# Substitutions in a minibinder against a nuclear transport factor 2 family protein

The target is a nuclear transport factor 2 family protein from Gammaproteobacteria.

Target sequence: MLKQLTTLIFSFLIAISAAHANNDLNTLSPTYDAKARYEMSNNDVKSFVYQWFAAFDQQRESGYFVNRIAQPVNMQYPGTPINSVEAFLAWYQGVTDNIIWNSHDIASMHVQGDQASGWTVSYDVRWQATSKTKEKFDMMVHQELEVIRVGDALKLAKLEATVVE

Starting binder sequence: MLRLQARRRGEDDLLLRIRYDDESLYVKSYRVRYDDDDNIYHVKARAADDDDRPYTLFAELRYDPDDDEFYPQEAFLVPRDDR

This is the structural model for those sequences.
Amino acid sequence: MLKQLTTLIFSFLIAISAAHANNDLNTLSPTYDAKARYEMSNNDVKSFVYQWFAAFDQQRESGYFVNRIAQPVNMQYPGTPINSVEAFLAWYQGVTDNIIWNSHDIASMHVQGDQASGWTVSYDVRWQATSKTKEKFDMMVHQELEVIRVGDALKLAKLEATVVE
Amino acid sequence: MLRLQARRRGEDDLLLRIRYDDESLYVKSYRVRYDDDDNIYHVKARAADDDDRPYTLFAELRYDPDDDEFYPQEAFLVPRDDR
């Protein structure tokens, strides 16, 4: 009952927004090509990185991240190595247990590579957060990643994070 | 011409790819709501082109669970002035 009412309201709001956009904006009808297979590009890697941080900001369920981690994985935060899915899960539970709000703003992203050899990614990211004890964080972190293609998916193989001084 | 490709990775987890006039956009974030009564994914996505010009995608994608495929019902790619 409540779920169906919420669904109807959400669908209605989307339809109203699309109608208003059609009146005032340049809009296009879609073409869906379910059979097209496109090589993975640097923009797919950008999408992977942006969505990784959006998921951290939303504190998404840990399976979201596990589906995006290669095996083996080598992640290195300052003082915290993460070399397995189990280590990632323990670390992430610490994040969700202690951080009530956080935001990541990415700057200066550079992506190089291809799907055959994998990609390297570098960026600075501004991390802002508030802990459950009301402590506030606002810092710049530099990260360097290795991202690989596994089947039809991208996976994080390596991450090295350092605090920017 | 707007082209969409979507693959389901979970109930609220889509692999979404957007092309506009043969240019691939990168997807910064998205929200989805799955209507399991009608098998429709309602999608709102924030995207950008190679010049970092922002767009919002609004889409309703019918999902066929037997084929694990999406069929668009409606989609609009709208330029944004804000960042």

All structures and binding effects here are computed predictions, not experimental measurements.

## Round 1: Arg3Glu

Binder Arg3, in strand 1, only grazes target Thr31 and Tyr38. Reversing its charge leaves predicted affinity about the same, so the starting design remains the running best. Glu3 makes no lasting contact and the binder shifts, suggesting that this peripheral side chain contributes little.

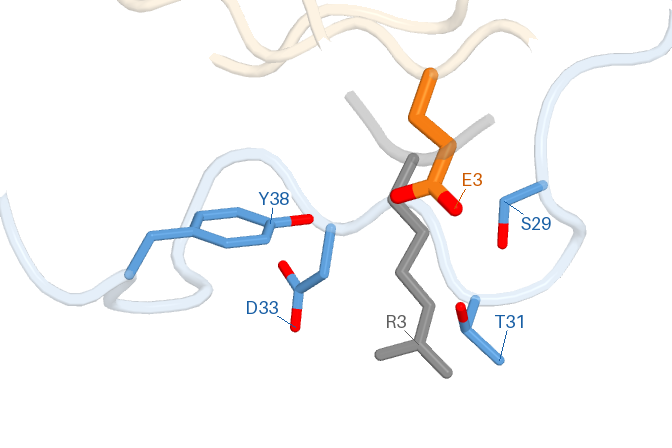
Arg3Glu, with the old side chain gray, the new one orange, and target Ser29, Thr31, Asp33 and Tyr38 blue. Only one of the repeated predictions is pictured each time, with dashes for its possible hydrogen bonds; only those that persist from model to model count as bonds in the text.

## Round 2: Phe70Leu

Binder Phe70, in strand 6, rests against target Tyr32 and forms a backbone hydrogen bond to it. Predicted affinity is higher with leucine, and this design becomes the running best.

Leu70 merely brushes target Ala34, but the binder repositions. Strand 1 trades its backbone pairing with target Thr31 for pairing between binder Leu2 and target Ser29, while binder Ala75 replaces Tyr20 against target Leu28. The gain may come from this rearrangement, which the smaller side chain could permit.

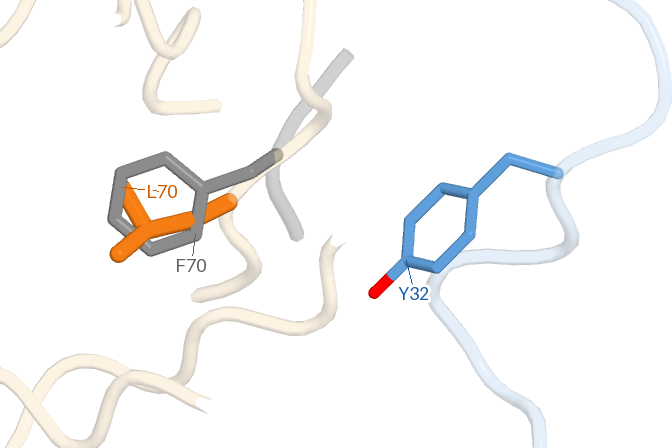
Phe70Leu beside target Tyr32.

## Round 3: Leu25Ser + Tyr26Trp + Tyr71Ile

Binder Tyr26, in strand 3, lies against the target helix at Asn43, Lys46, Ser47 and Tyr50. Binder Leu25, in a loop, skims target Asn43 and Ser47, and Tyr71, in strand 6, skims target Ala34. Predicted affinity is much lower, and the substitutions are dropped.

Trp26 keeps the helix contacts except Ser47, but the binder moves and loses its pairing with target Ser29. The larger ring may fit poorly, although either accompanying substitution could be responsible.

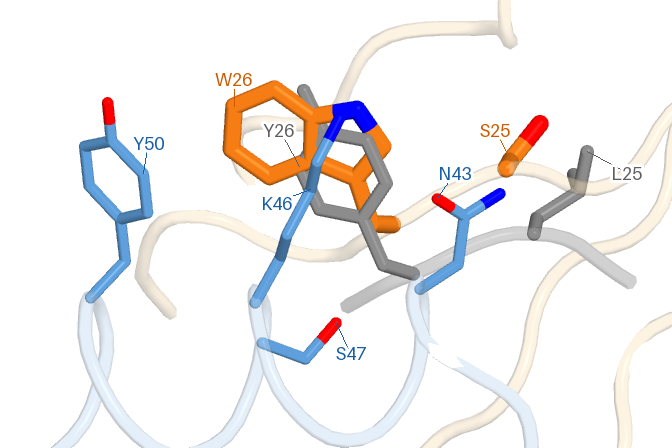
Tyr26Trp and Leu25Ser with target Asn43, Lys46, Ser47 and Tyr50.

## Round 4: Leu4Val + Tyr30Asn + Glu74Asp

Binder Leu4 (strand 1) contacts target Leu28, which binder Glu74 (strand 6) grazes, and binder Tyr30 (strand 3) leans on target Gln51. The combination gives far lower predicted affinity and is discarded.

Val4 and Asn30 scarcely reach their partners, and binder Val27 loses its backbone hydrogen bond to target Gln51. Every substitution shortens a side chain, so looser packing is a plausible shared cause.

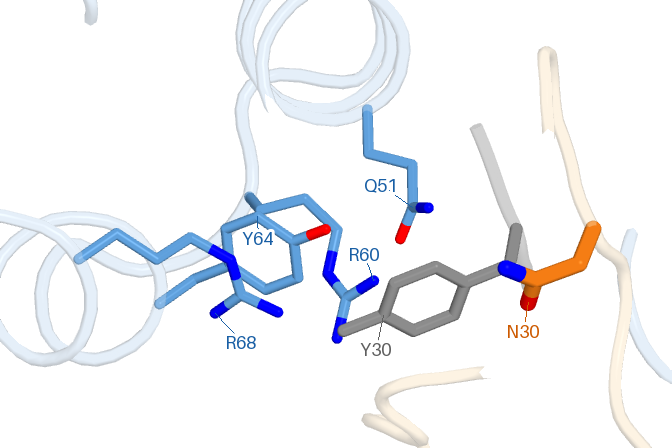
Tyr30Asn with target Gln51, Arg60, Tyr64 and Arg68.

## Round 5: Leu4Thr

Binder Leu4, against target Leu28, now changes alone. Predicted affinity is lower, so leucine stays. Thr4 only brushes target Leu28 and Tyr32, and binder Leu2 also loses its hold on that leucine. A short, polar, beta-branched side chain probably covers this hydrophobic patch less well.

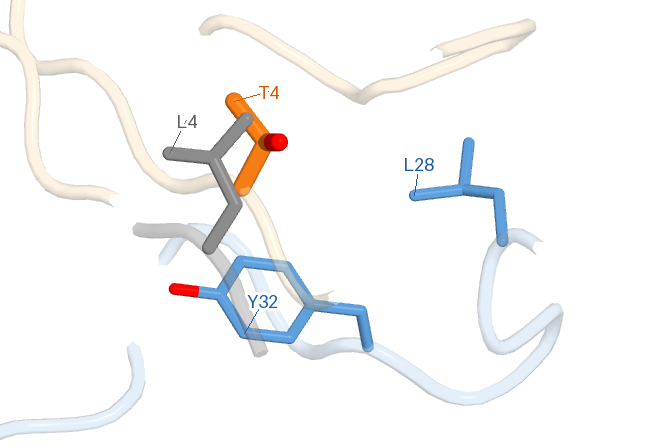
Leu4Thr with target Leu28 and Tyr32.

## Round 6: Met1Ile + Ser29Asn + Leu70Lys

The binder's terminal Met1 contacts target Ser29. Its own Ser29 (strand 3) lightly touches target Gln51 and Ala54, and its Leu70 grazes target Ala34. With predicted affinity much lower, the running best stands.

Ile1 has no stable contact, while Lys70 regains the backbone hydrogen bond to target Tyr32. Recovering that bond is evidently not enough, but the loss cannot be assigned to any one substitution.

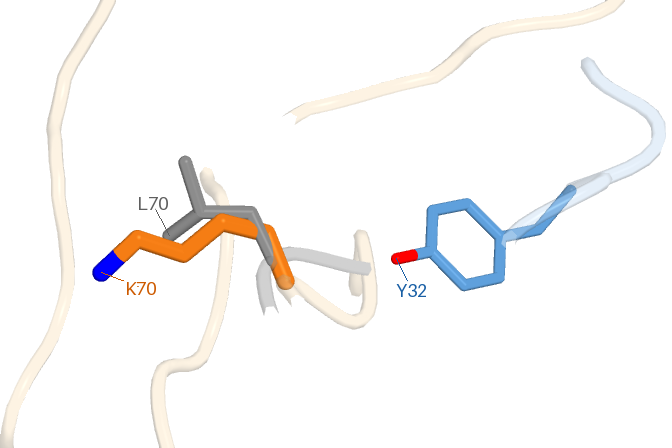
Leu70Lys beside target Tyr32.

## Round 7: Gln5Glu

Binder Gln5, in strand 1, sits against target Tyr38 and hydrogen-bonds to the backbone of target Ala36. Glutamate gives higher predicted affinity and joins the running best.

Glu5 keeps the packing but loses the hydrogen bond, so the contacts do not explain the gain. Its negative charge might suit a neighbourhood containing both target Arg37 and binder Arg7.

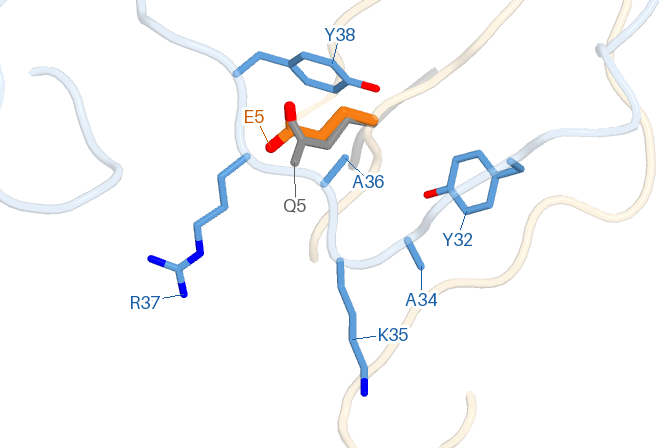
Gln5Glu with target residues including Ala36, Arg37 and Tyr38.

## Round 8: Lys28Met

In strand 3, binder Lys28 lies along target Tyr50. Predicted affinity is essentially unchanged, and the running best keeps lysine. Met28 meets the same ring, and binder Arg17 gains contact with target Asp44. A long, flexible chain seems to serve here with or without a charge.

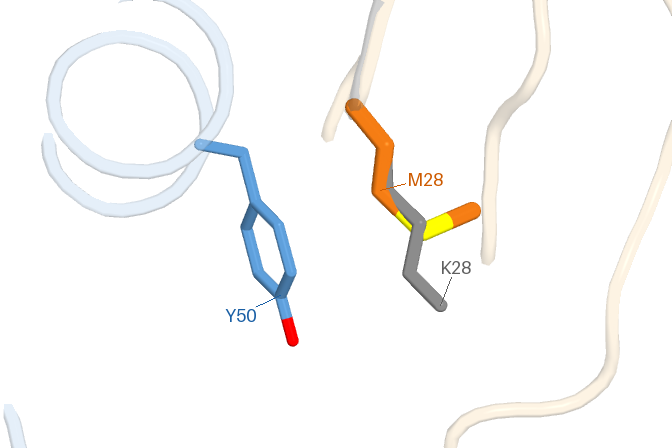
Lys28Met beside target Tyr50.

## Round 9: Lys28Tyr + Asp50Gln + Glu60Trp

Binder Lys28 contacts target Tyr50, binder Asp50 (a loop) hydrogen-bonds to target Asn43, and binder Glu60 (strand 5) grazes target Phe10. The result is lower predicted affinity, and nothing is kept.

Tyr28 still meets target Tyr50, but Gln50 loses the hydrogen bond and Trp60 finds no steady partner. Binder Val27 also loses its bond to target Gln51, and binder Asp52 its salt bridge to target Lys46. These polar losses along the helix may outweigh contacts gained elsewhere.

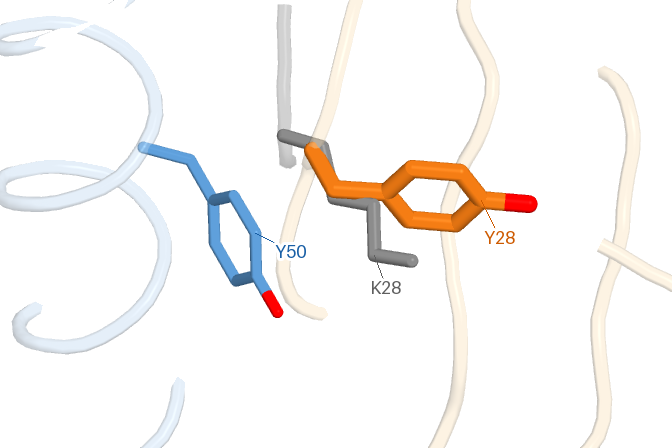
Lys28Tyr beside target Tyr50.

## Round 10: Leu2Val

Binder Leu2, in strand 1, contacts target Asn26, Thr27 and Leu28 and pairs with the backbone of target Ser29. Predicted affinity hardly moves, so leucine remains. Val2 adds backbone pairing with target Thr27, but neither it nor binder Leu4 now packs against target Leu28. The gain and losses may cancel.

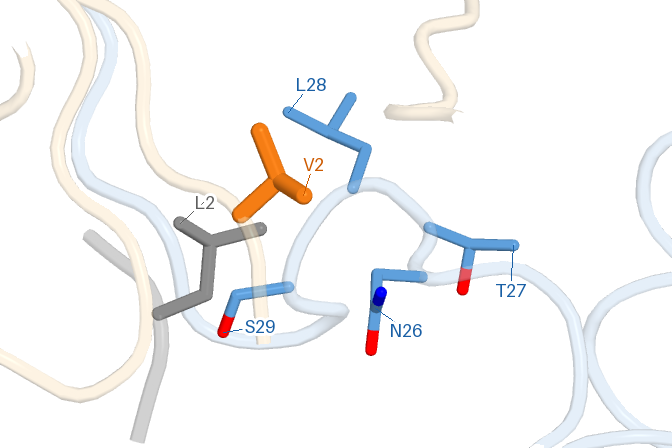
Leu2Val with target Asn26, Thr27, Leu28 and Ser29.

## Round 11: Asp13Tyr + Ser24Leu + His42Gln

Binder Asp13 (strand 2) touches target Tyr64 and forms a salt bridge with target Arg68. Binder Ser24 (a loop) bonds through its backbone to target Asn43, while His42 (strand 4) has no regular partner. Predicted affinity comes out lower, and the set is rejected.

Leu24 preserves the backbone bond and Gln42 remains unengaged. Tyr13 rests on target Arg68 but cannot pair with its charge, making the lost salt bridge a likely, though unisolated, cause.

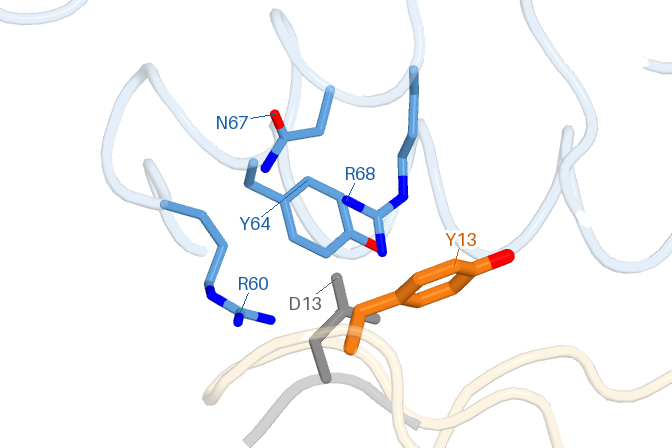
Asp13Tyr with target Arg60, Tyr64, Asn67 and Arg68.

## Round 12: Arg33Lys

Binder Arg33, in strand 3, has no persistent target contact in the running best. Lysine gives similar predicted affinity and is not adopted. Lys33 is equally unengaged and keeps the charge, which probably explains the indifference.

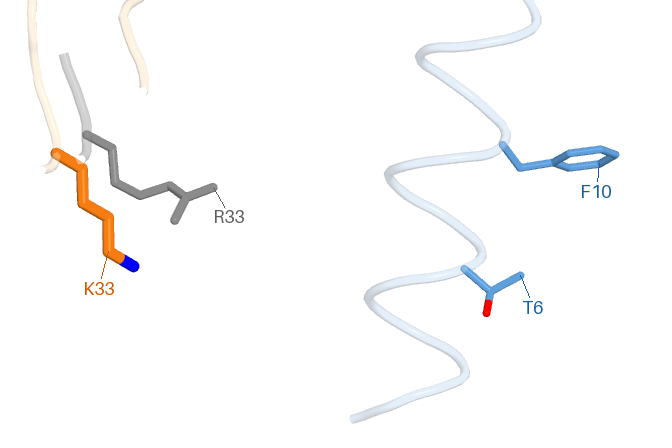
Arg33Lys with target Thr6 and Phe10.

## Round 13: Leu2Gln

Binder Leu2, lying along the target loop from Asn26 to Ser29, changes to a polar residue. Predicted affinity stays level, and the running best is retained. Gln2 keeps only the contact with target Leu28, while binder Pro72 moves from target Tyr32 to Pro30 and binder Leu77 reaches target Leu28. These adjustments may compensate.

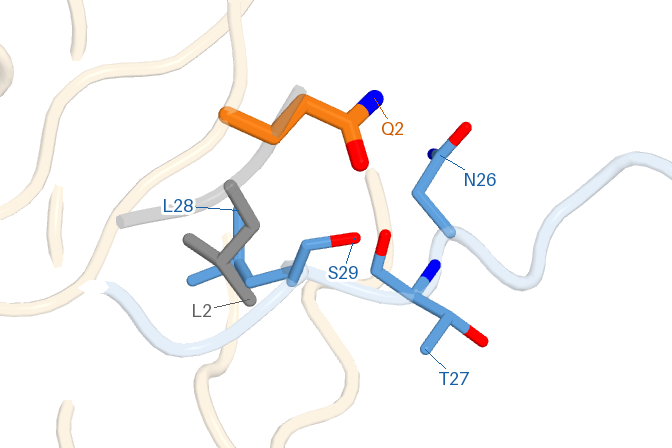
Leu2Gln with target Asn26, Thr27, Leu28 and Ser29.

## Round 14: Leu15Glu + Lys28Met + Pro72Val

Binder Leu15 (strand 2) has no stable contact, Lys28 lies on target Tyr50, and binder Pro72 (strand 6) meets target Leu28 and Tyr32. Together the substitutions give higher predicted affinity, and all enter the running best.

Val72 keeps proline's partners, Met28 adds a backbone hydrogen bond to target Gln51, and Glu15 just reaches target Asp152. Binder Arg7 now packs against target Asp152, and binder Arg17 exchanges bonds to the backbone of target Tyr38 and Glu39 for contact with Met40 and Asp44. Binder Leu4 leaves target Leu28.

Lys28Met was neutral alone, so the gain probably involves the other substitutions. Valine generally suits a strand better than proline, and Glu15 might help position the binder's arginines, but neither is isolated.

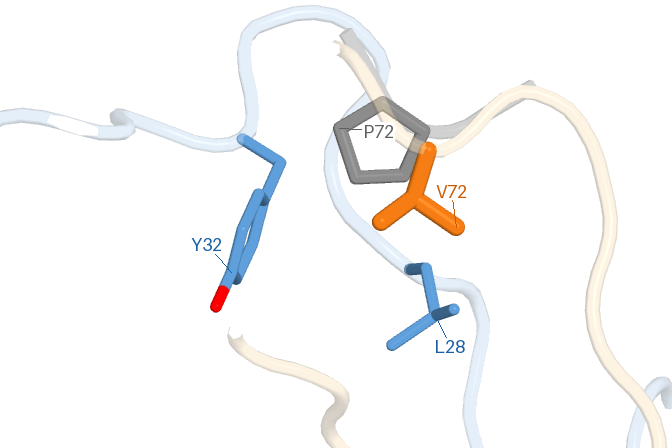
Pro72Val with target Leu28 and Tyr32.

## Round 15: Glu5Gln + Arg31Ser + Asp81Arg

Binder Glu5 rests on target Tyr38, whereas binder Arg31 (strand 3) and Asp81 (a loop) lack steady partners. Predicted affinity is lower, and the running best holds.

Gln5 bonds to the backbone of target Ala36, and Arg81 to target Asn22. However, the binder shifts, breaking salt bridges from its Arg9 to target Asp152 and its Arg19 to target Asp44. The new bonds appear to be a poor exchange.

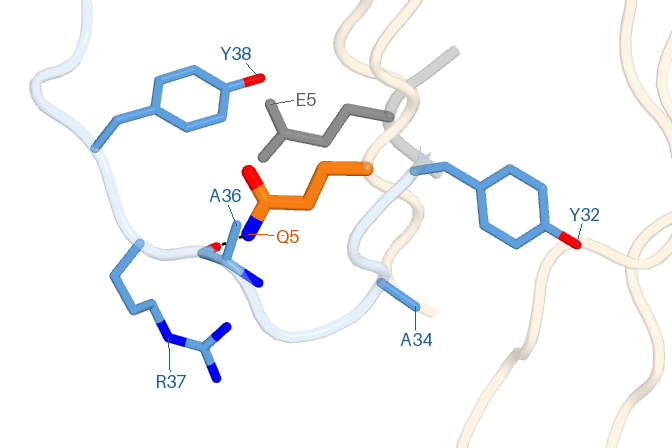
Glu5Gln with target Tyr32, Ala34, Ala36, Arg37 and Tyr38.

## Round 16: Glu5Gln

Binder Glu5, against target Tyr38, reverts on its own. This too gives lower predicted affinity, so glutamate stays. Gln5 recovers the bond to target Ala36 but leaves Tyr38, and in the shifted complex binder Arg9 and Arg17 lose their bonds to target Asp152. Together with round 7, this suggests that the negative charge is worth more than the amide's hydrogen bond.

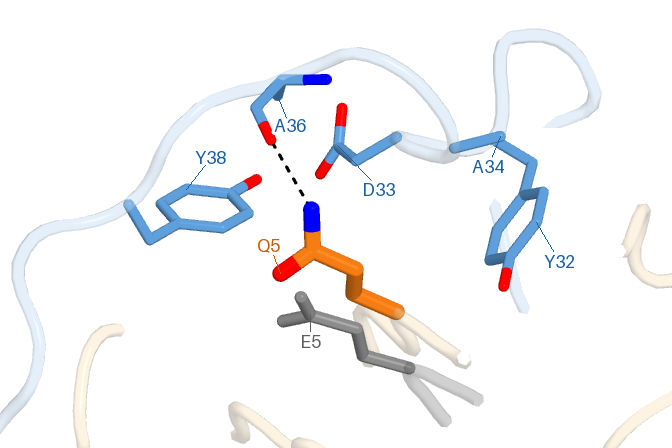
Glu5Gln with target Tyr32, Asp33, Ala34, Ala36 and Tyr38.

## Round 17: Glu5Gln + Val72Pro + Phe76Ala

Binder Glu5 contacts target Tyr38, binder Val72 contacts target Leu28 and Tyr32, and binder Phe76 (strand 6) has no lasting partner. The variant has lower predicted affinity and is set aside.

Gln5 again bonds to target Ala36, while Pro72 only skims target Thr31 and Tyr32. The binder moves, and its Arg17 leaves target Asp152 and replaces binder Arg19 in the salt bridge to target Asp44. Glu5Gln could account for the decline alone, so the cost of proline remains uncertain.

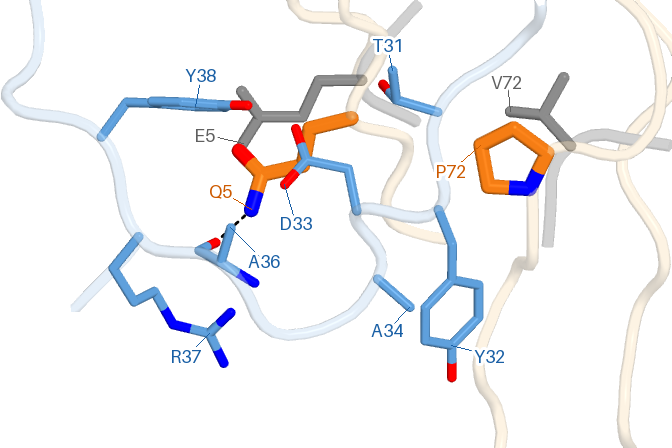
Glu5Gln and Val72Pro with target residues including Thr31, Tyr32, Ala36 and Tyr38.

## Gln5Glu + Leu15Glu + Lys28Met + Phe70Leu + Pro72Val

The overall best is the design from round 14. Its predicted affinity is far higher than that of the starting binder, and its interface is modelled with confidence.

Final binder sequence: MLRLEARRRGEDDLELRIRYDDESLYVMSYRVRYDDDDNIYHVKARAADDDDRPYTLFAELRYDPDDDELYVQEAFLVPRDDR

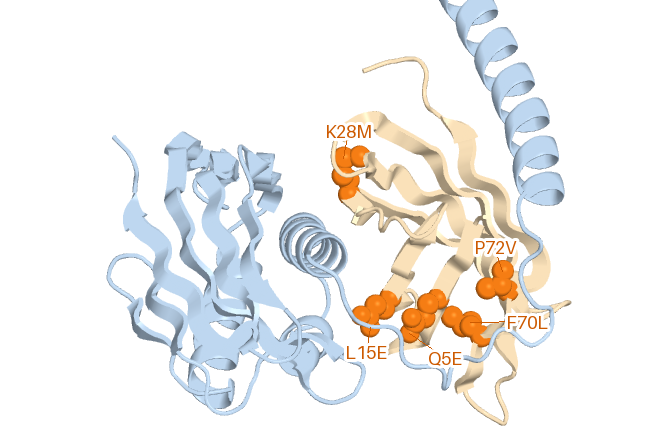
The final complex, with the target pale blue, the binder pale orange and the substituted side chains as orange spheres.

Along the target helix from Asn43 to Gln51, the predictions favor keeping binder Tyr26 and Tyr30 for packing, a flexible methionine or lysine at position 28, and hydrogen bonds from binder Ser24, Val27 and Asp50. They also favor complementary charges: binder Asp13 with target Arg68, binder Arg7 and Arg9 with target Asp152, and binder Arg19 with target Asp44. Most of this rests on modelled contacts and grouped substitutions.

The clearest preferences lie along the target loop from Leu28 to Tyr38. Single substitutions in the binder favor glutamate over glutamine at position 5, leucine over phenylalanine at 70, and leucine over threonine at 4. Binder Val72 supplies hydrophobic contact with target Leu28 and Tyr32, while binder positions 2, 3 and 33 tolerate the changes tried.

The predictions argue against a short polar residue at binder position 4 and a neutral amide at 5. More tentatively, they disfavor enlarging binder Tyr26, shrinking Tyr30, placing lysine at 70, or removing the charge from Asp13 or Asp50.